# Reshaping a nanobody interface with PqqD

The starting design is a 117-residue nanobody that lays its third hypervariable loop, CDR3, across helices and a neighbouring strand of coenzyme PQQ synthesis protein D (PqqD) from Halomonadaceae. All structures here are generated by a model, and all effects on binding are predicted from them rather than measured.

Target sequence: MDLSNKVSREKGPLASQVNDDLVIFSARNGMYYGTQIVGNRIWSLIEHETTISAICEKLLREFEIDRDTCTQEVVAFLEQLNHEGLIKVR

Starting design: EVQLVESGGGLVQPGRSLTLSCAASGSISSTNTMGWYRQAPGKQRELVAAIEDGSTEYADSVKGRFTISRDNAKNSIYLQMNSLRPEDTALYYCARRIGREIGLFYWGQGTQVTVSS

Backbone model:
Amino acid sequence: MDLSNKVSREKGPLASQVNDDLVIFSARNGMYYGTQIVGNRIWSLIEHETTISAICEKLLREFEIDRDTCTQEVVAFLEQLNHEGLIKVR
Amino acid sequence: EVQLVESGGGLVQPGRSLTLSCAASGSISSTNTMGWYRQAPGKQRELVAAIEDGSTEYADSVKGRFTISRDNAKNSIYLQMNSLRPEDTALYYCARRIGREIGLFYWGQGTQVTVSS
């Protein structure tokens, strides 16, 4: 997975907001997943298909984080979501 | 995919001991933080104990009484709870965190611990 890939939400998982946190339930996996403000923002940004580079650029404007850290953390987070079947990657 | 299954809860008298177990299924990374959280009725979920690699962390209220351990070969963590008190009564959750800055938390359904006088 790299910055040119496009990501979007998978249709099955259900998401709910709890304050600034995001809770996702996957009936397929029988698991709950939680993430905080930055992960919640990423989930919002991928409501429609978008590139990982576009996600990174938006986060760099919204949060105090250096570019290399942002790129590494966003890719790692999206890889984990993909591993759990919560997103689609092209 | 990773599933977390807690076990070992029950009803015990104050001063007694319990051991909680959490088995993870599926693939896990050795760098993941795993831990135990608890939630009493009407209270917020609080960290009880966490383990990452060889480092452990405990809530002040359980230091010296509770011990977290991990068996990597079995993909399991344990919580040894000694000198139990009524205030330890709660639903205990096993949780796993992946990622450093942008974390993804996983948790199971929990196991009930009731310490009753």

Numbering runs sequentially along each chain and follows no antibody scheme. Binder I102 nestles among target V38, I42, E73, V74 and F77, while binder L104 and Y106 cover the surface around target Y33 and Q80. Backbone hydrogen bonds tie the loop to target G34, T35 and E73. From the binder's framework, W107 lies against the target strand and E1 meets target N29.

Each step alters the incumbent, the best design so far.

## Step 1: L104->V + F105->I

Binder L104 rests against target Y33, F77, Q80 and L81, and binder F105 pairs backbone to backbone with target G34. Both become beta-branched residues.

The variant ranks worse and is dropped. The model cannot place it reliably, so any reason is an inference: valine may fall short of the surface leucine reaches, or the ring at 105 may be missed.

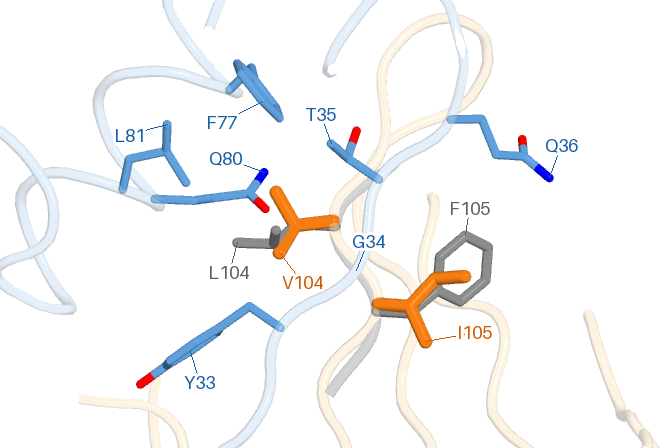
L104->V + F105->I near target Y33, G34 and F77, with old side chains gray, new ones orange and target residues blue. In every panel, a dashed line is a polar contact in that particular model; the text counts only contacts that most of the models share.

## Step 2: R100->N + L104->D + F105->Y + Y106->W

Binder R100 only grazes target E73. L104 and F105 hold their starting contacts, and binder Y106 touches target M31, Y33 and E84 and hydrogen-bonds to Q80.

The predicted loss is large, and the starting design stays. No dependable binding mode emerges. A charged aspartate facing target F77 and L81 is a likely cost, though it is not tested alone.

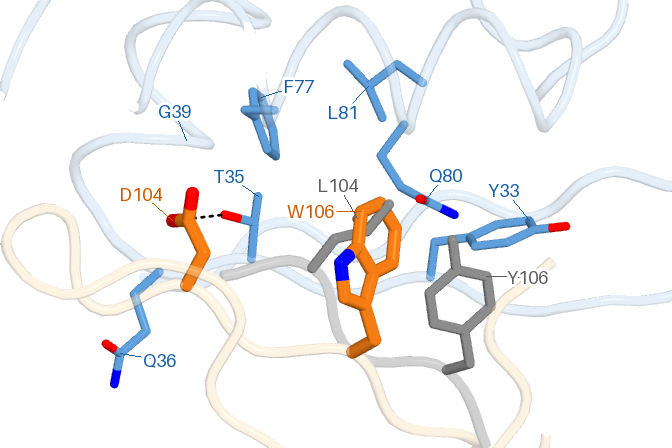
Y106->W and L104->D with target Y33, F77, Q80 and L81.

## Step 3: R100->W

A bulky aromatic replaces the binder arginine that brushes target E73.

This design is predicted to bind more weakly, so arginine stays. Its placement is uncertain, and so faint an original contact does little to explain the loss. Arginine may help through long-range attraction to acidic target residues or through loop shape.

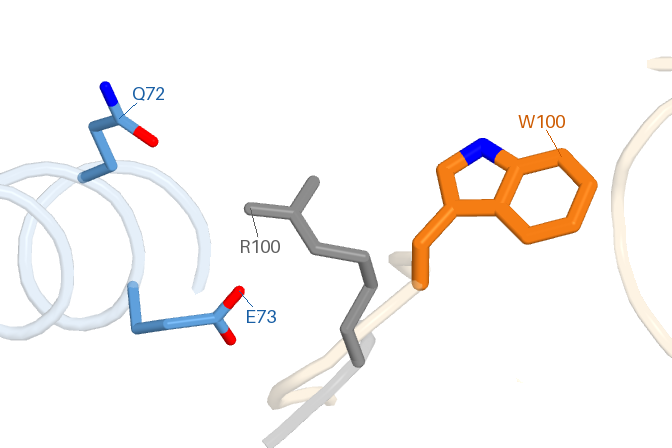
R100->W laid onto the earlier design's pose, near target Q72 and E73.

## Step 4: R100->S + L104->G + F105->Q + Y106->W

The binder exchanges its arginine near target E73, its leucine on F77 and L81, its phenylalanine over G34 and its tyrosine bonded to Q80.

The result is a predicted loss, and the incumbent stands. The new contacts cannot be read with confidence. Glycine removes a hydrophobic side chain and loosens the backbone, either of which could contribute.

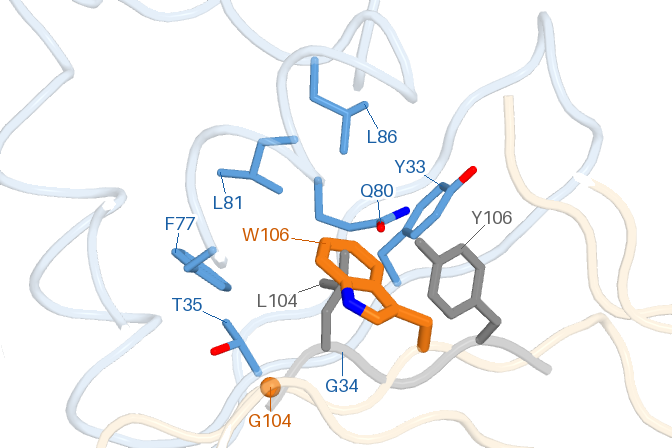
Y106->W and L104->G beside target Y33, F77, Q80 and L81.

## Step 5: T31->I

Binder T31, in CDR1, has no lasting contact with the target.

The ranking is essentially unchanged, and threonine is retained. Isoleucine also stays clear of the target. Elsewhere, binder E1 gains a salt bridge to target R28 and binder L4 meets target M31, showing that extra modelled contacts need not improve a design.

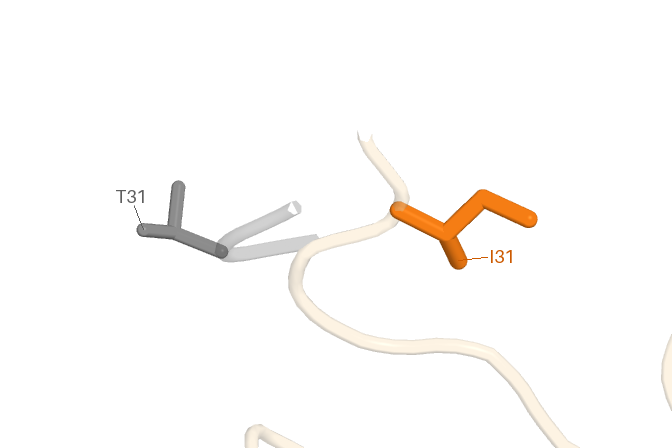
T31->I with the old binder laid onto the new pose and no target residue close enough to draw.

## Step 6: I102->R

Binder I102 sits among target V38, I42, V74 and F77, with its backbone bonded to E73. Arginine brings length and positive charge.

The variant ranks far worse and is discarded. Although no reliable complex is found, this single substitution shows that the position matters. The likely reason is that a nonpolar pocket cannot repay the cost of stripping water from a charge.

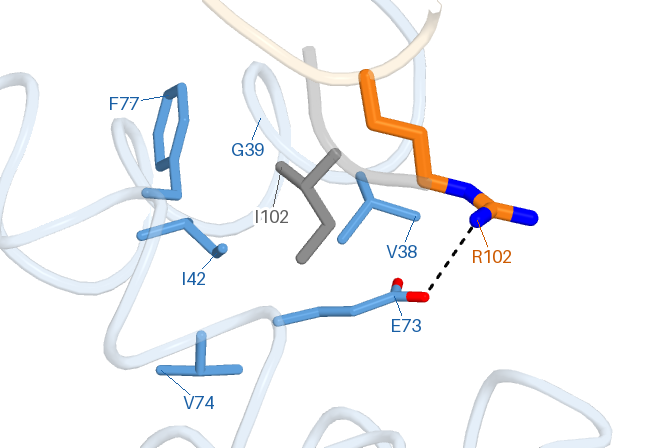
I102->R among target V38, I42, E73, V74 and F77.

## Step 7: T31->I + E52->R + E101->Y + F105->Y

Binder T31 and E52, the latter in CDR2, make no persistent target contact. Binder E101 leans on target E73 and bonds to it through the backbone, while F105 covers target G34.

Weaker binding is predicted, and none of these substitutions is kept. The model settles on no clear arrangement. T31->I is neutral alone, which points toward the other three without distinguishing among them.

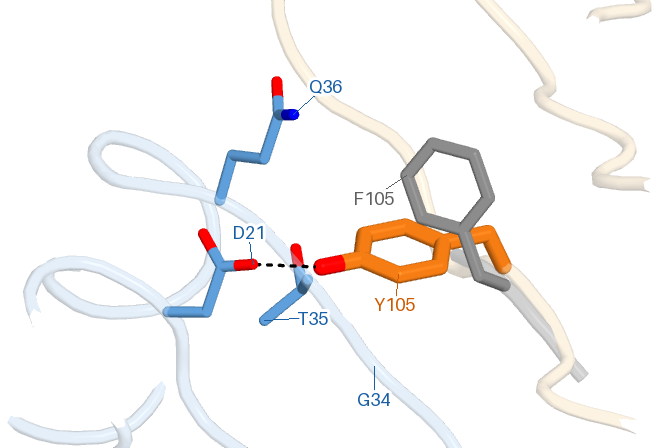
F105->Y with target D21, G34, T35 and Q36.

## Step 8: F105->L

Leucine keeps binder position 105 hydrophobic while replacing the ring that lies over target G34.

A predicted loss follows, so phenylalanine remains. The variant's geometry is unresolved, but leucine can make the same backbone bond, which implicates the side chain. Glycine leaves the target strand exposed, and a flat ring may cover it better.

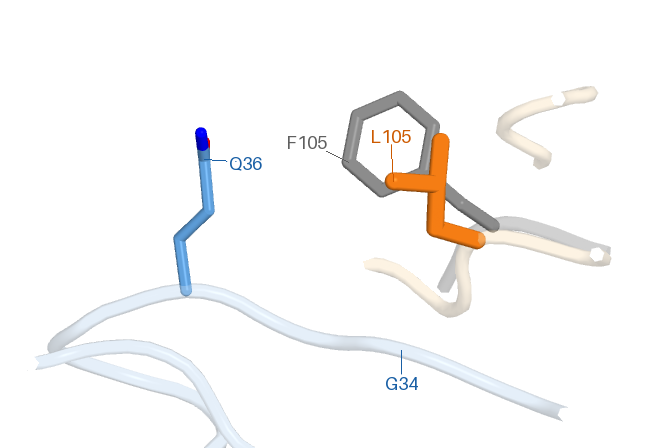
F105->L next to target G34 and Q36.

## Step 9: I102->M + G103->F + L104->A + F105->N

This rewrites the centre of the binder loop: I102 in the helical pocket, G103 bonded to target T35, L104 on target F77 and L81, and F105 over target G34.

It ranks far below the incumbent and is set aside. With no trustworthy structure, the blame cannot be divided, but several closely fitted contacts are probably disturbed together.

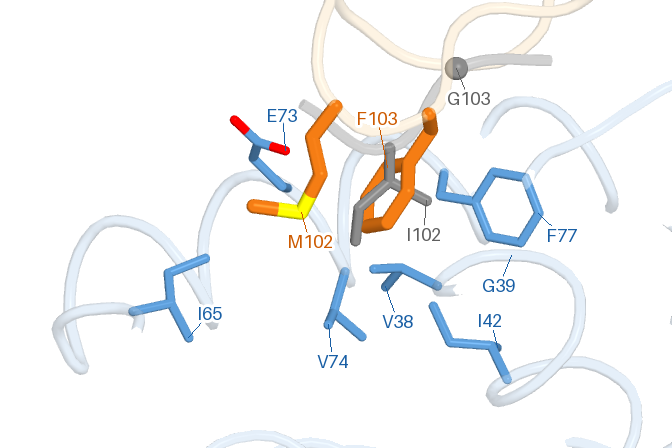
I102->M and G103->F with target V38, I42, I65 and F77.

## Step 10: I98->Q + E101->N + I102->K + L104->V

Binder I98 touches target Q80, and binder E101 touches target E73. I102 and L104 both press on target F77.

The design is predicted to bind much more weakly, leaving the incumbent in place. Its contacts are uncertain. Lysine at 102 probably meets the same difficulty as arginine in step 6, and the other substitutions may add to it.

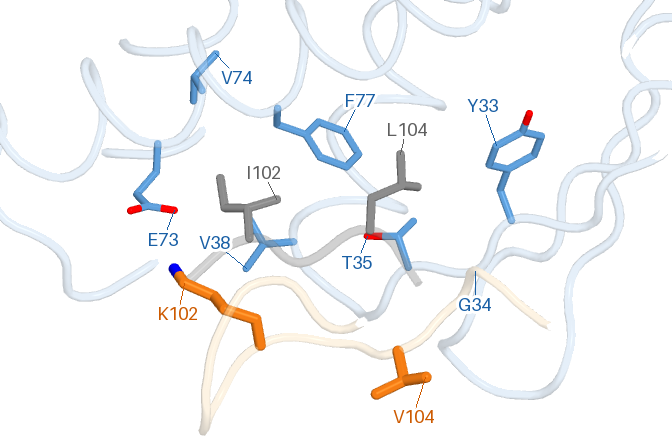
I102->K and L104->V laid onto the earlier design's pose, near target Y33, V38, V74 and F77.

## Step 11: G103->P

Binder G103, between I102 and L104, makes a backbone hydrogen bond to target T35. The most flexible residue gives way to the most constrained.

This brings a predicted gain, and the variant becomes the incumbent. Proline keeps the bond and adds contact with target Q36, which binder F105 now touches too. Binder R100 gains a backbone bond to target E73 and E101 reaches target T69, although L104 loses target Y33. Proline plausibly holds the loop near its bound shape, reducing the cost of ordering it.

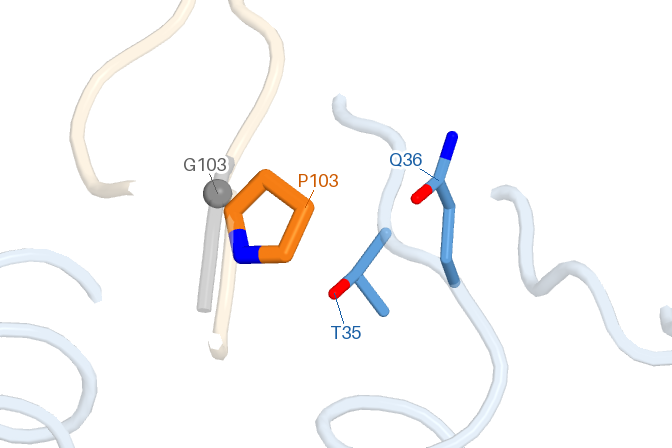
G103->P beside target T35 and Q36.

## Step 12: I98->V + F105->Y

Binder I98, against target Q80, is shortened by one carbon. Binder F105, on target G34 and Q36, acquires a hydroxyl.

The pair ranks better and is carried forward with P103. V98 still touches target Q80, and Y105 keeps its packing and backbone bond with target G34, though the Q36 contact is absent here. These contacts do not explain the gain, and neither substitution can take sole credit.

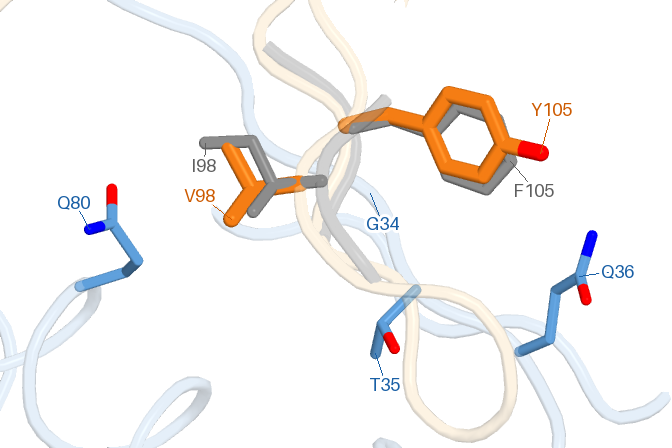
I98->V + F105->Y with target G34, T35, Q36 and Q80.

## Step 13: V98->Q + P103->L + Y105->L + Y106->P

Binder V98 contacts target Q80, P103 contacts target T35 and Q36, and the two tyrosines lie along target M31, Y33 and G34.

A large predicted loss leaves the incumbent unchanged. The variant finds no convincing fit. Removing both rings probably costs packing, and moving the proline from 103 to 106 may constrain the backbone in an unsuitable place.

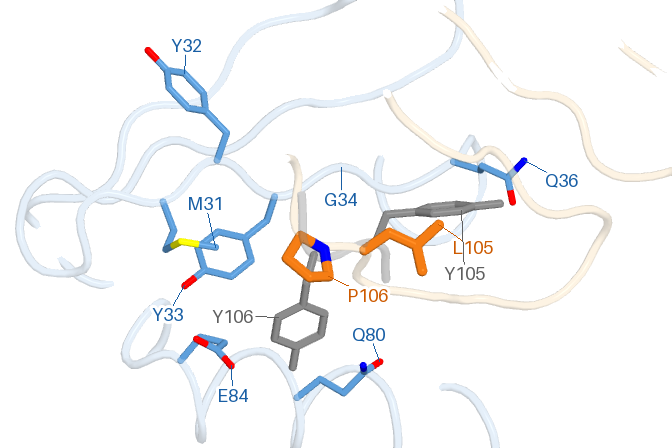
Y106->P and Y105->L near target M31, Y33, G34, Q80 and E84.

## Step 14: R100->G + E101->R + I102->D + Y105->F

Binder residues 100 to 102 each make a backbone bond to target E73. E101 also touches target T69, I102 fills the pocket, and Y105 lies on target G34.

Predicted binding is far weaker, and the set is rejected. No firm placement is available. Aspartate in the nonpolar pocket is the leading suspect, and it could mask whatever the other substitutions do.

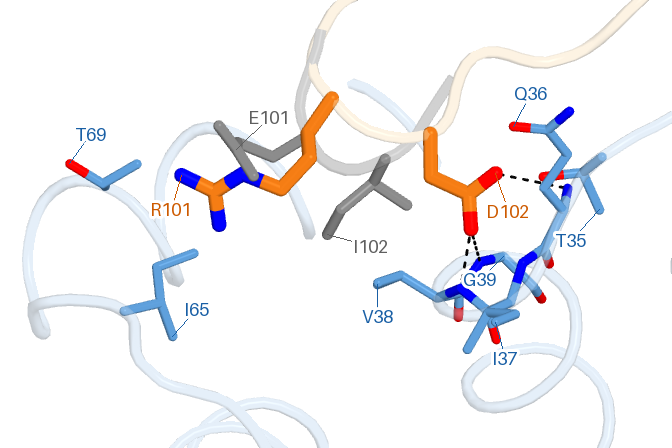
I102->D and E101->R with target V38, G39, I65 and T69.

## Step 15: I102->D + L104->Y

Binder I102 in the pocket becomes acidic, while L104, against target F77, Q80 and L81, becomes a larger aromatic.

The combination ranks far worse and goes no further. Its binding mode is unclear, but the result fits the pattern that every variant with a charge at 102 suffers a large loss. Tyrosine's share is unknown.

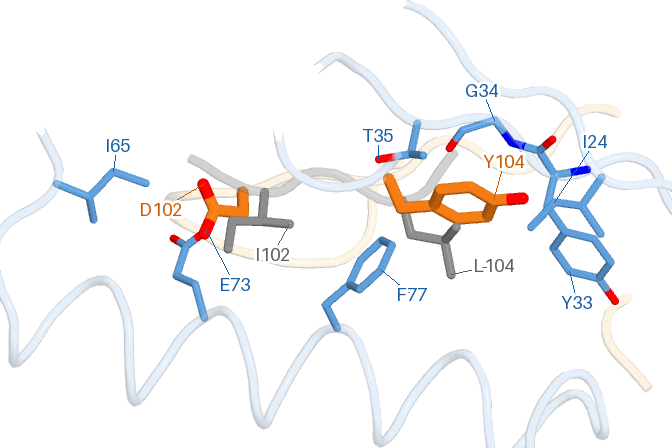
I102->D + L104->Y laid onto the earlier design's pose, with target Y33, T35, E73 and F77.

## Step 16: S30->T + N32->D + R97->I + E101->R

Binder S30 and N32 in CDR1, and R97 in CDR3, have no consistent target partners. Binder E101 lies against target T69 and E73.

This variant is predicted to bind more tightly, and all four substitutions enter the incumbent. R101 keeps the packing and backbone bond with target E73, touches target I65 and hydrogen-bonds to the backbone of target E64. The other three remain out of contact. A positive side chain plausibly suits this acidic neighbourhood better than glutamate, but it is not isolated, and its companions could act through loop shape.

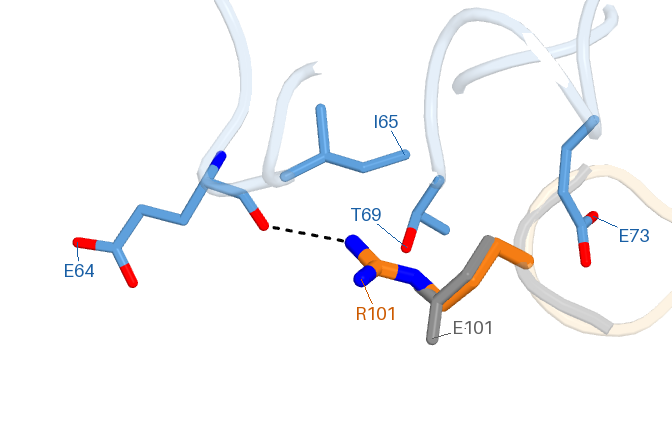
E101->R among target E64, I65, T69 and E73.

## Step 17: R101->D + Y105->D

Binder R101 spans target E64, I65 and E73. In the incumbent, Y105 rests on target G34 and Q36 and hydrogen-bonds to both.

The double substitution gives a large predicted loss and is not adopted. The complex cannot be modelled with confidence. Aspartate at 101 may be repelled by the target glutamates, while at 105 it offers no ring to cover the strand.

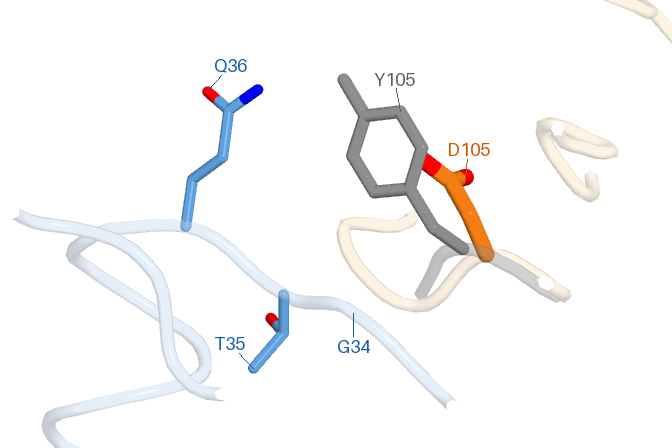
Y105->D beside target G34, T35 and Q36.

## Step 18: R100->N + Y106->V

Binder R100 bonds through its backbone to target E73. Binder Y106 lies against target M31, Y33 and E84 and hydrogen-bonds to Q80.

The variant ranks far worse, so the incumbent holds. N100 preserves the backbone bond, but V106 reaches only target Y33. Binder Q3 loses its bond to the backbone of target N29, R101 trades packing on target E73 for T69, and E1 gains a backbone bond to target H83. The missing tyrosine contacts are the likeliest cause, though step 3 warns against assuming that position 100 is free to vary.

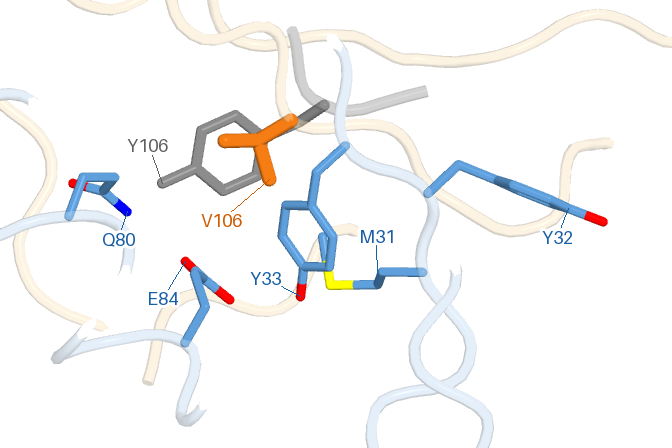
Y106->V with target M31, Y32, Y33, Q80 and E84.

## The final design

The best design is the incumbent from step 16, which ranks far better than the start. It carries S30->T + N32->D + R97->I + I98->V + E101->R + G103->P + F105->Y, and its interface is predicted with moderate confidence.

Final sequence: EVQLVESGGGLVQPGRSLTLSCAASGSISTTDTMGWYRQAPGKQRELVAAIEDGSTEYADSVKGRFTISRDNAKNSIYLQMNSLRPEDTALYYCARIVGRRIPLYYWGQGTQVTVSS

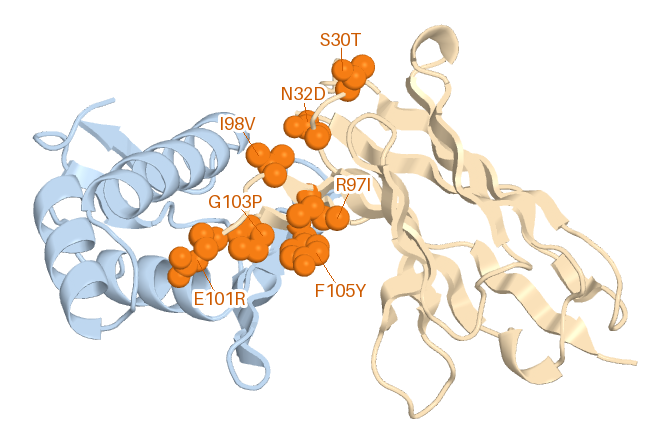
The whole final complex, with the target pale blue, the binder pale orange and side chains that differ from the start as orange spheres.

## What this target wants from a binder

The predictions favor a CDR3 with hydrophobic anchors: isoleucine at 102 for the pocket formed by target V38, I42, V74 and F77, and leucine at 104 against target F77 and L81. Between them they favor proline at 103, the only gain traced to a single substitution.

Along the target strand, they favor an aromatic ring at binder 105 over target G34 and tyrosine at 106 reaching target M31, Y33, Q80 and E84. Framework W107, never varied, continues the contact along target Y32 and Y33. Near acidic target E64 and E73, the best design has arginines at binder 100 and 101, and it meets target Q80 with valine at 98. The evidence for 98, 101, 104 and 106 comes only from combined substitutions.

The predictions argue most strongly against a charge at binder 102. They also disfavor tryptophan at 100 and losing the ring at 105, along with combinations that shrink or charge 104 or replace the tyrosine at 106.